# Reading an Arginine-Centred Site: Antibody Mutations Against an L-PSP Endoribonuclease

An arginine is the most distinctive feature of this site. It sits on a helix of the target, with glutamates nearby and a greasy patch beside it, so a binder has to satisfy positive charge, negative charge and oily surface at close quarters.

The target is an endoribonuclease L-PSP from Paracoccaceae, possibly one domain of the full protein. The binder is an antibody Fv, with a heavy chain (H:) and a light chain (L:). Every structure here is a model and every verdict on binding is derived from such models; no experiment has tested any of them.

Target sequence: MYHEVIESPEAPLPLGTYTQARKAGNMIFLSGQAPIDPVEGSLAACTPEVQIRQCLKNLAAVARQAGGSLDDVVKVTVFLTDFGDFPIVNRCMAEFFSEPYPARSAVGAVALPAGGAVAIEAIMMLETC

Starting antibody, heavy then light chain: VH: EVQLVESGGGLIQPGGSLRLSCAASGLTLRKYDMHWVRQAPGKGLEWVSVLFLSGKPYYADSVKGRFTISRNNSKNTLYLQMNSLRAEDTAIYYCARDEDVNFDSWGQGTLVTVSS VL: DIQMTQSPSSVSASVGDRVTITCRASQGIYNALAWYQQKPGKAPQLLIYAASKLQSGVPPRFSGSGSGTDFTLTITSLQPEDFASYYCQQQLSGYRTTFGGGTKVEIK

Predicted starting complex, target first:
Amino acid sequence: MYHEVIESPEAPLPLGTYTQARKAGNMIFLSGQAPIDPVEGSLAACTPEVQIRQCLKNLAAVARQAGGSLDDVVKVTVFLTDFGDFPIVNRCMAEFFSEPYPARSAVGAVALPAGGAVAIEAIMMLETC
Amino acid sequence: EVQLVESGGGLIQPGGSLRLSCAASGLTLRKYDMHWVRQAPGKGLEWVSVLFLSGKPYYADSVKGRFTISRNNSKNTLYLQMNSLRAEDTAIYYCARDEDVNFDSWGQGTLVTVSS
Amino acid sequence: DIQMTQSPSSVSASVGDRVTITCRASQGIYNALAWYQQKPGKAPQLLIYAASKLQSGVPPRFSGSGSGTDFTLTITSLQPEDFASYYCQQQLSGYRTTFGGGTKVEIK
């Protein structure tokens, strides 16, 4: 009743004490996505570009399960182990999002889950029909 | 072994149309972002267009509305449809592969000349 | 758009010389900069990416440095095959990548 758990079979299933997303009112909080291929269950190919795309694909799958799309995302936080990959984030976000783009933080991290180069979390907002 | 070969250039009058092709071998085009970059005679490089691997296109402001980028996955070929050509579109047109934002493979280019 | 100002526009040099080319961005681009070499009648070839990392197969006499707005390409001992045009490219702005005006390195 108070908050709904969202789980997409097209994104990596949770491997710990978290859910893919939680809905609270009109807001949906999407867990950080590691660049895990949901079919293979392992880290997507080693290039930063492919990893960033995989994170965004996983978020898109969760957003669809929530009844929306990436166009309903209002905030992203991008974690990078090498900030030199930031231009690749800009390029990939131009592909996956429409203007106006979501608000964004980008942060350098010492390490990320599964040894990935990137993780991305999001907040989306849906209007109840 | 990655090879990109452009074709379809030539002499055309202002207002005319041409379609450029970029045939790829040693790579699968739909797995990469692909770009067109042009170089006017004796001038520098100018980015023209990108086709993201998803099929989403973007264009430089100077060509938006006149040029269309596309690909045929079964032929592994990238295209640039150029309409309403102007004298300032005269250039060598290169296709380039984008890997991690770097243009790491380029074709040899095809010359487009727009003049009366 | 992020504009890239490259200097000098040309340089005359002899084999063995040190050549320095500069590139300035109109706003900060971190290290999102590449350098390309273009020999006459040929397509550009990637030399350096991320401001300072050498592409595979590029001789170590090439080096790149800088961050933010000011970047430098250095050739420490010019060889006959290095007479070419060099272009910088900013890679930060998503799909709207831009190039410098180029620097022609000519034999003295």

Residues are numbered sequentially along each chain, not by an antibody scheme. The arginine is target Arg91. In the starting model, H:Asp33 and H:Asp98 both form salt bridges with it, yet both also lie near target Glu49, whose negative charge repels theirs. H:Val101 covers target Pro87 and Ile88, while H:Phe52 rests on Arg91, Ala94 and Glu95. Each candidate below is compared with the running best, which at first is this starting antibody.

## L:Y95F

Problem: L:Tyr95, in CDR-L3, makes only slight contact with target Ala94 and Tyr101. The mutation removes its hydroxyl and keeps the ring. Estimate whether L:Y95F improves, impairs or maintains binding.

Solution: Likely impairs, with a large predicted loss, so the starting antibody remains the running best. The model does not place the variant reliably, so its new contacts cannot be read. The slight contacts of the old residue do not explain so large an effect.

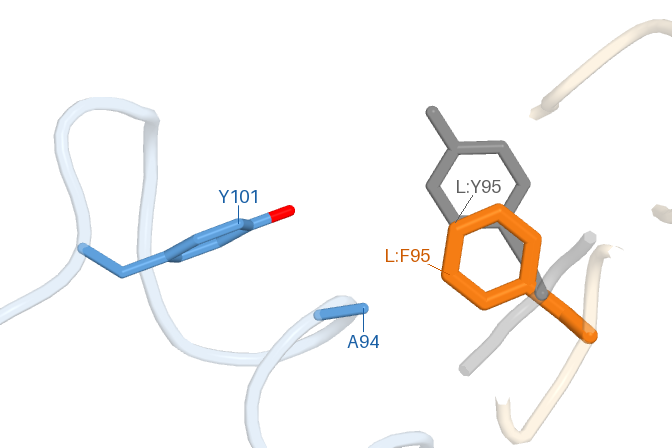
Close-up of L:Y95F, old side chain gray and new one orange, with target Ala94 and Tyr101 in blue. Only one of the repeated predictions is pictured each time, with dashes for its possible hydrogen bonds; only those that persist from model to model count as bonds in the text.

## H:D100L

Problem: H:Asp100, in CDR-H3, hydrogen-bonds to target Glu49 through its own backbone, and its side chain bonds to Glu49's backbone. It also touches target Ile88, and its charge sits uneasily near that of Glu49. Relative to the running best, is the H:D100L variant a tighter or a looser binder of the target?

Solution: Looser, by a wide predicted margin; the running best is unchanged. No dependable placement emerges for Leu100. A plausible reason is polarity: leucine puts a bulky, oily side chain where a polar one had faced Glu49.

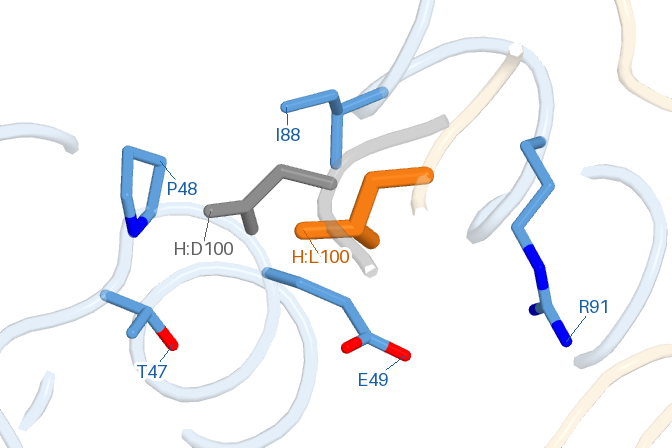
Close-up of H:D100L with target Thr47, Pro48, Glu49, Ile88 and Arg91.

## H:D33N, H:L53E and L:L92Q

Problem: Three mutations arrive together. H:Asp33 (CDR-H1) pairs with target Arg91 but lies near Glu49 and Glu95. H:Leu53 (CDR-H2) rests on target Arg53. L:Leu92 (CDR-L3) touches target Phe86 and makes a backbone hydrogen bond to Asn90. Is binding to the target preserved, improved or reduced following the triple change?

Solution: Improved, according to the prediction, and this candidate becomes the running best. H:Asn33 gives up the salt bridge but hydrogen-bonds to Glu49. H:Glu53 gains a salt bridge with Arg53. L:Gln92 keeps the backbone bond to Asn90 and loses the Phe86 contact. Elsewhere, L:Tyr95 now rests on Ala94, while H:Phe52 leaves it. Better charge matching may explain the gain, but the three mutations cannot be separated.

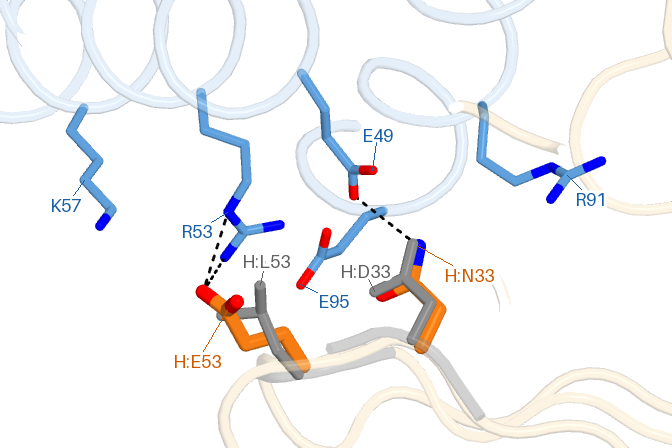
Close-up of H:D33N and H:L53E with target Glu49, Arg53, Lys57, Arg91 and Glu95.

## L:Y95F on the revised antibody

Problem: The same light-chain mutation is tried on the new background, where L:Tyr95 lies against target Ala94. Estimate whether L:Y95F improves, impairs or maintains binding here.

Solution: Likely impairs; the predicted loss is plain, and the running best stays. L:Phe95 still lies against Ala94, and H:Phe52 regains contact with it. However, H:Asp100 loses its backbone hydrogen bond to Glu49, and H:Glu53 now sits near that same acid. The loss may reflect this less favorable polar arrangement, though why a missing hydroxyl would cause it is unclear.

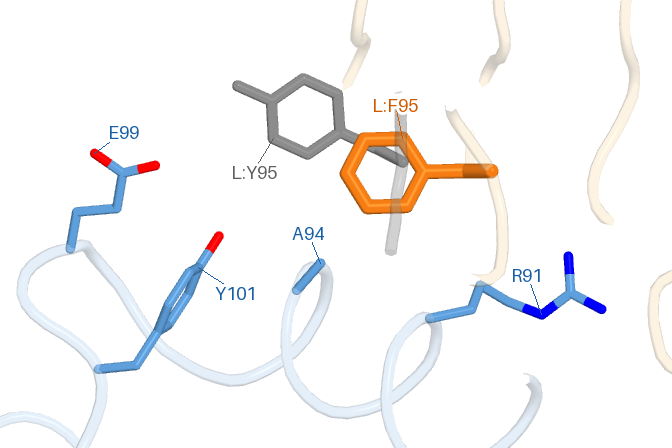
Close-up of L:Y95F on the revised antibody with target Arg91, Ala94, Glu99 and Tyr101.

## H:D98E

Problem: H:Asp98, in CDR-H3, forms a salt bridge with target Arg91 while standing near the like-charged Glu49. Glutamate keeps the charge on a longer side chain. Relative to the running best, is the H:D98E variant a tighter or a looser binder of the target?

Solution: Neither; predicted affinity matches the reference, and the mutation is not carried forward. H:Glu98 keeps the salt bridge and adds side-chain contact with Arg91. L:Tyr95 gains a backbone bond to Arg91, but H:Asn33 loses its bond to Glu49 and H:Val101 its contact with Arg91. Conserved charge probably accounts for the even result.

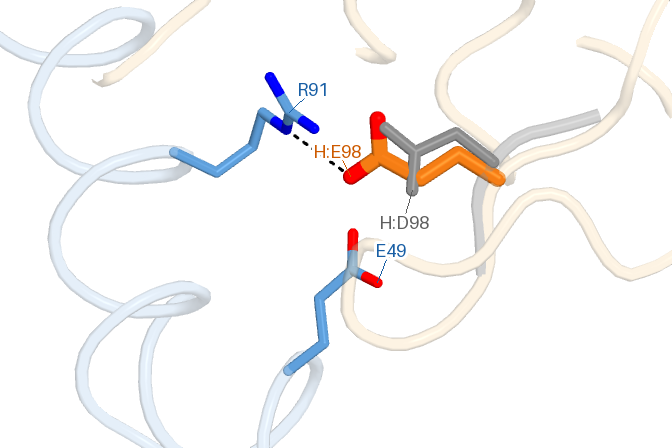
Close-up of H:D98E with target Glu49 and Arg91.

## L:Q91V

Problem: L:Gln91, in CDR-L3, only grazes target Pro87 and Arg91. Valine is smaller and nonpolar. Is binding to the target preserved, improved or reduced following L:Q91V?

Solution: Preserved, as far as the prediction can tell, and the running best is retained. L:Val91 grazes the same two residues. With so little contact at stake, the side chain's polarity probably matters little here.

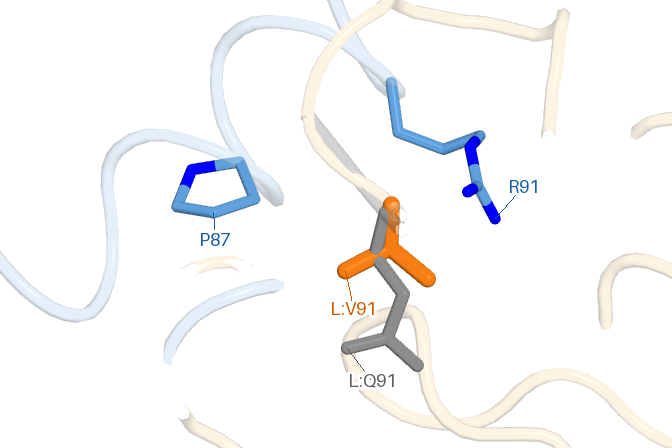
Close-up of L:Q91V with target Pro87 and Arg91.

## H:N33Q, H:F52D and H:D98S

Problem: H:Asn33 hydrogen-bonds to target Glu49, H:Phe52 lies across Arg91 and Glu95, and H:Asp98 holds Arg91 by a salt bridge. All three change at once. Estimate whether the combination improves, impairs or maintains binding.

Solution: Likely impairs, and the predicted drop is large; the running best stands. The variant's contacts are too uncertain to interpret. H:F52D swaps an aromatic ring for an acid near Glu95, and H:D98S removes the charge facing Arg91. Either could contribute, but the blame cannot be divided.

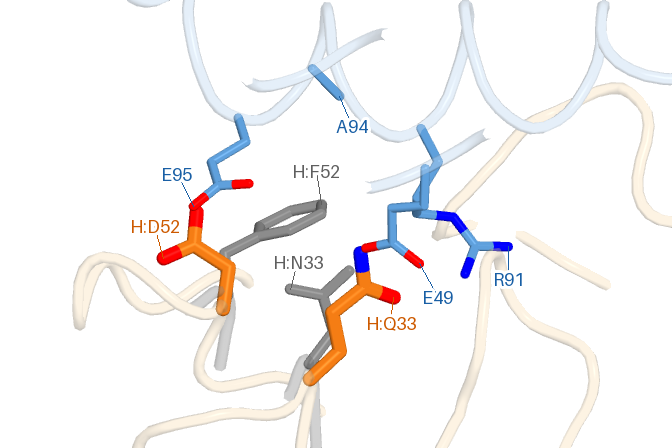
Close-up of H:N33Q and H:F52D, the variant laid onto the earlier design's pose, with target Glu49, Arg91, Ala94 and Glu95.

## H:S54R, H:D100P, L:Y30M and L:Q92V

Problem: H:Ser54 bonds to target Glu95 through both backbone and side chain. H:Asp100 has its paired bonds to Glu49, L:Tyr30 covers Phe86, and L:Gln92 makes its backbone bond to Asn90. Relative to the running best, is the variant with all four mutations a tighter or a looser binder of the target?

Solution: Looser, with a large predicted deficit, so nothing is carried forward. The new contacts cannot be trusted. As with leucine, proline makes position H:100 nonpolar beside Glu49, which may hurt, but four simultaneous mutations leave the cause open.

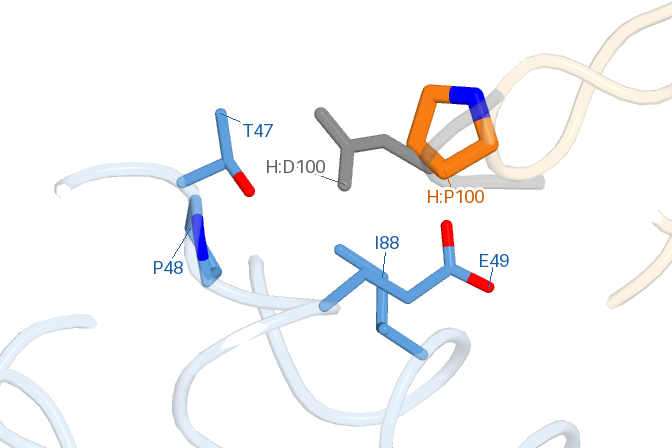
Close-up of H:D100P with target Thr47, Pro48, Glu49 and Ile88.

## H:D98E, H:D100S, L:Q91T and L:Y95F

Problem: H:Asp98 pairs with target Arg91, H:Asp100 bonds to Glu49 and touches Ile88, L:Gln91 grazes Pro87 and Arg91, and L:Tyr95 rests on Ala94. Is binding to the target preserved, improved or reduced when all four change together?

Solution: Improved, the prediction says, and this candidate becomes the running best. H:Glu98 keeps the salt bridge and adds contact with Arg91. H:Ser100 keeps its backbone bond to Glu49 and its contact with Ile88, but not the side-chain bond. L:Thr91 and L:Phe95 make only light contact. H:Asn33 loses its bond to Glu49, and H:Glu99 now sits near that acid. Removing the charge at H:100 may ease repulsion from Glu49. On the previous background, H:D98E alone was neutral and L:Y95F alone harmful, so the gain may lie in H:D100S, L:Q91T or the combination.

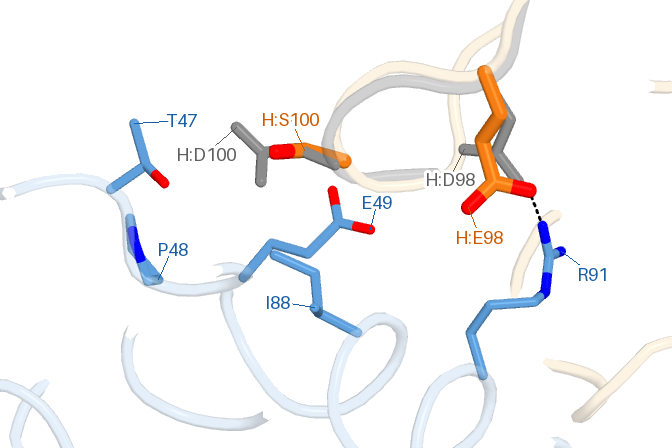
Close-up of H:D100S and H:D98E with target Thr47, Pro48, Glu49, Ile88 and Arg91.

## H:S54T, H:S100A, L:S93N and L:G94N

Problem: H:Ser54 bonds to target Glu95, and H:Ser100 bonds to Glu49 through its backbone. L:Ser93 only brushes Arg91, while L:Gly94 reaches it with a backbone bond. Estimate whether this four-part mutation improves, impairs or maintains binding.

Solution: Likely impairs, with a large predicted loss, and the running best holds. The model settles on no reliable arrangement. Added bulk at three of the positions, most notably where glycine had no side chain, may disturb a close fit; no single mutation can be blamed.

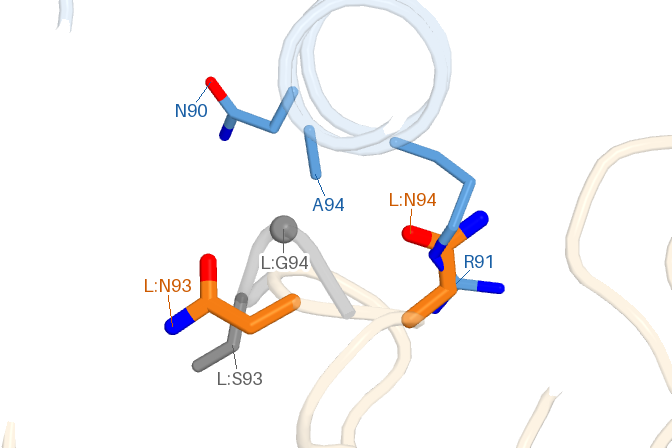
Close-up of L:G94N and L:S93N, the variant laid onto the earlier design's pose, with target Asn90, Arg91 and Ala94.

## H:Y58L, L:S93P and L:G94P

Problem: H:Tyr58, in CDR-H2, touches target Ala94 and hydrogen-bonds to its backbone. L:Ser93 lies loosely by Arg91, and L:Gly94 makes its backbone bond there. Relative to the running best, is the triple variant a tighter or a looser binder of the target?

Solution: Looser, and by a large predicted margin; the running best remains. Again, the variant's contacts are not defined well enough to read. Two adjacent prolines add bulk and stiffness to CDR-L3, a plausible source of trouble, though H:Y58L is not tested separately.

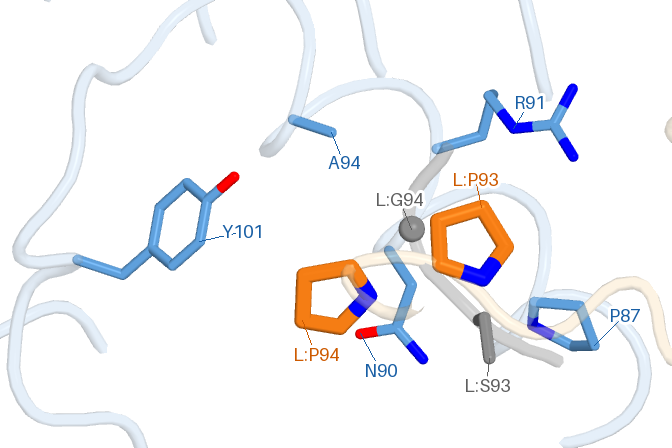
Close-up of L:G94P and L:S93P with target Pro87, Asn90, Arg91, Ala94 and Tyr101.

## H:Y58K

Problem: The same tyrosine, touching target Ala94 and bonded to its backbone, now becomes lysine. Is binding to the target preserved, improved or reduced following H:Y58K?

Solution: Improved, by the model's estimate, making this the running best. H:Lys58 itself only skims Ala94, and the old hydrogen bond is gone. Its neighbors do more: H:Phe52 regains contact with Ala94, and H:Lys56 adds a bond to the backbone of Glu95. Those gains may outweigh the loss, and a positive charge suits a neighborhood containing Glu95.

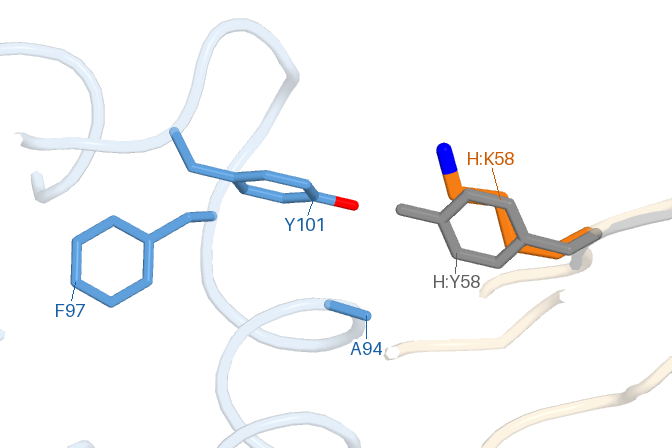
Close-up of H:Y58K with target Ala94, Phe97 and Tyr101.

## H:S100I

Problem: H:Ser100 holds target Glu49 by a backbone hydrogen bond and touches Ile88. Isoleucine is larger and nonpolar. Estimate whether H:S100I improves, impairs or maintains binding.

Solution: Likely impairs, with a large predicted penalty, so serine stays. H:Ile100 still touches Ile88, but its backbone bond to Glu49 disappears. H:Lys56 also loses its bond to the backbone of Ala94, while L:Phe95 moves against that residue. Extra oily bulk probably costs more in polar contact than it returns.

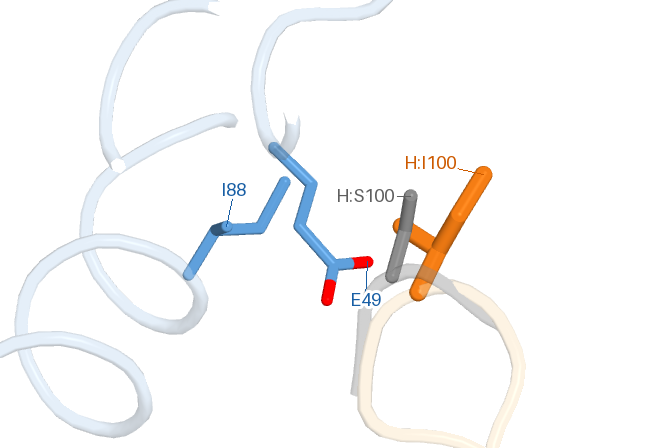
Close-up of H:S100I with target Glu49 and Ile88.

## H:F52H

Problem: H:Phe52 spreads over target Arg91, Ala94 and Glu95. Histidine is still aromatic, but smaller and more polar. Relative to the running best, is the H:F52H variant a tighter or a looser binder of the target?

Solution: Looser, with a large predicted loss; the running best is kept. The histidine has no dependable placement. The result suggests that an aromatic ring alone is not enough, and that phenylalanine's oily surface matters.

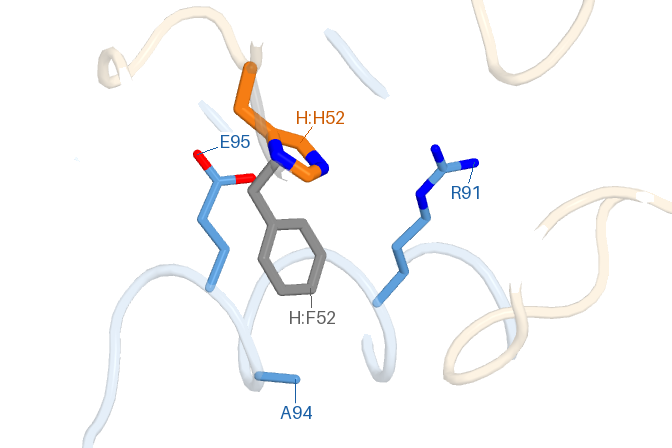
Close-up of H:F52H with target Arg91, Ala94 and Glu95.

## H:V101G

Problem: H:Val101, in CDR-H3, covers target Pro87, Ile88 and Arg91. Glycine has no side chain to do so. Is binding to the target preserved, improved or reduced following H:V101G?

Solution: Reduced, and severely, in the prediction, so valine is retained. H:Gly101 keeps only a faint contact with Arg91; those with Pro87 and Ile88 vanish. Loss of oily surface is the likely reason.

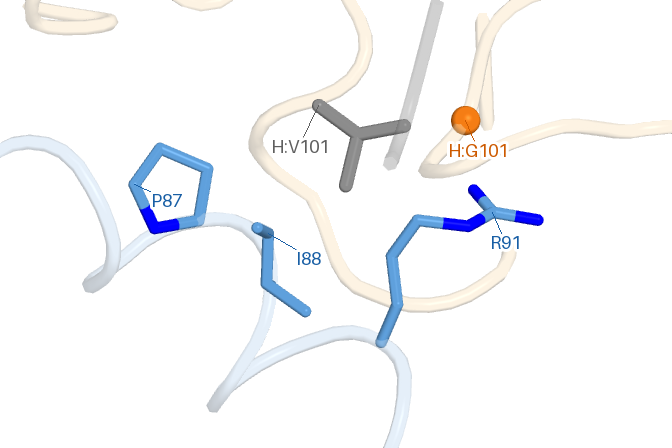
Close-up of H:V101G with target Pro87, Ile88 and Arg91.

## The final antibody

The overall best is the H:Y58K candidate, which also carries H:D33N, H:L53E, H:D98E, H:D100S, L:Q91T, L:L92Q and L:Y95F. It is predicted to bind far better than the starting antibody, and its interface is modelled with confidence.

Final antibody, heavy then light chain: VH: EVQLVESGGGLIQPGGSLRLSCAASGLTLRKYNMHWVRQAPGKGLEWVSVLFESGKPKYADSVKGRFTISRNNSKNTLYLQMNSLRAEDTAIYYCAREESVNFDSWGQGTLVTVSS VL: DIQMTQSPSSVSASVGDRVTITCRASQGIYNALAWYQQKPGKAPQLLIYAASKLQSGVPPRFSGSGSGTDFTLTITSLQPEDFASYYCQQTQSGFRTTFGGGTKVEIK

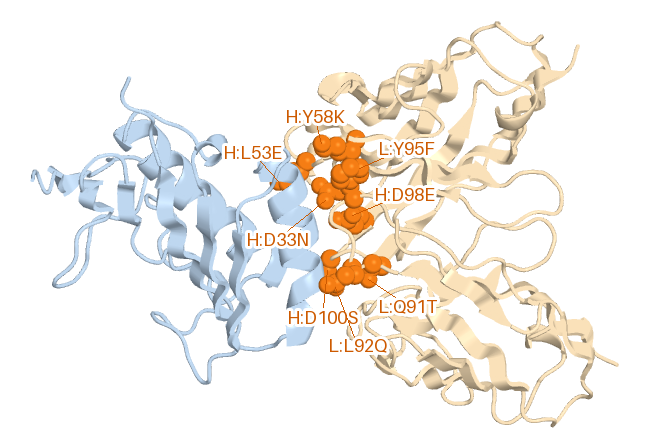
The whole final complex, target pale blue and binder pale orange, with the side chains that differ from the start as orange spheres.

## What this target wants from a binder

The predictions favor an acid at H:98 to pair with target Arg91; aspartate and glutamate serve about equally when exchanged alone. They favor phenylalanine at H:52 and valine at H:101, since histidine and glycine there are each predicted to cost a great deal. At H:100, small and polar serine looks best suited beside Glu49. Leucine and isoleucine fare badly alone, and proline and alanine fail only within groups.

Glutamate at H:53, opposite target Arg53, and lysine at H:58 both appear in improved designs, though only the lysine was tested alone. H:Ser54 and H:Lys56 supply polar contacts around Glu95; changes at H:54 came only within failing groups, and H:56 was never varied. In the light chain, L:Ser93 and L:Gly94 are best left small, with the same doubt about grouping. L:91 seems tolerant, and phenylalanine at L:95 appears acceptable only in the later combination.

What the predictions advise against is oily bulk beside Glu49, lost oily surface over Pro87 and Ile88, and crowding where CDR-L3 meets Arg91.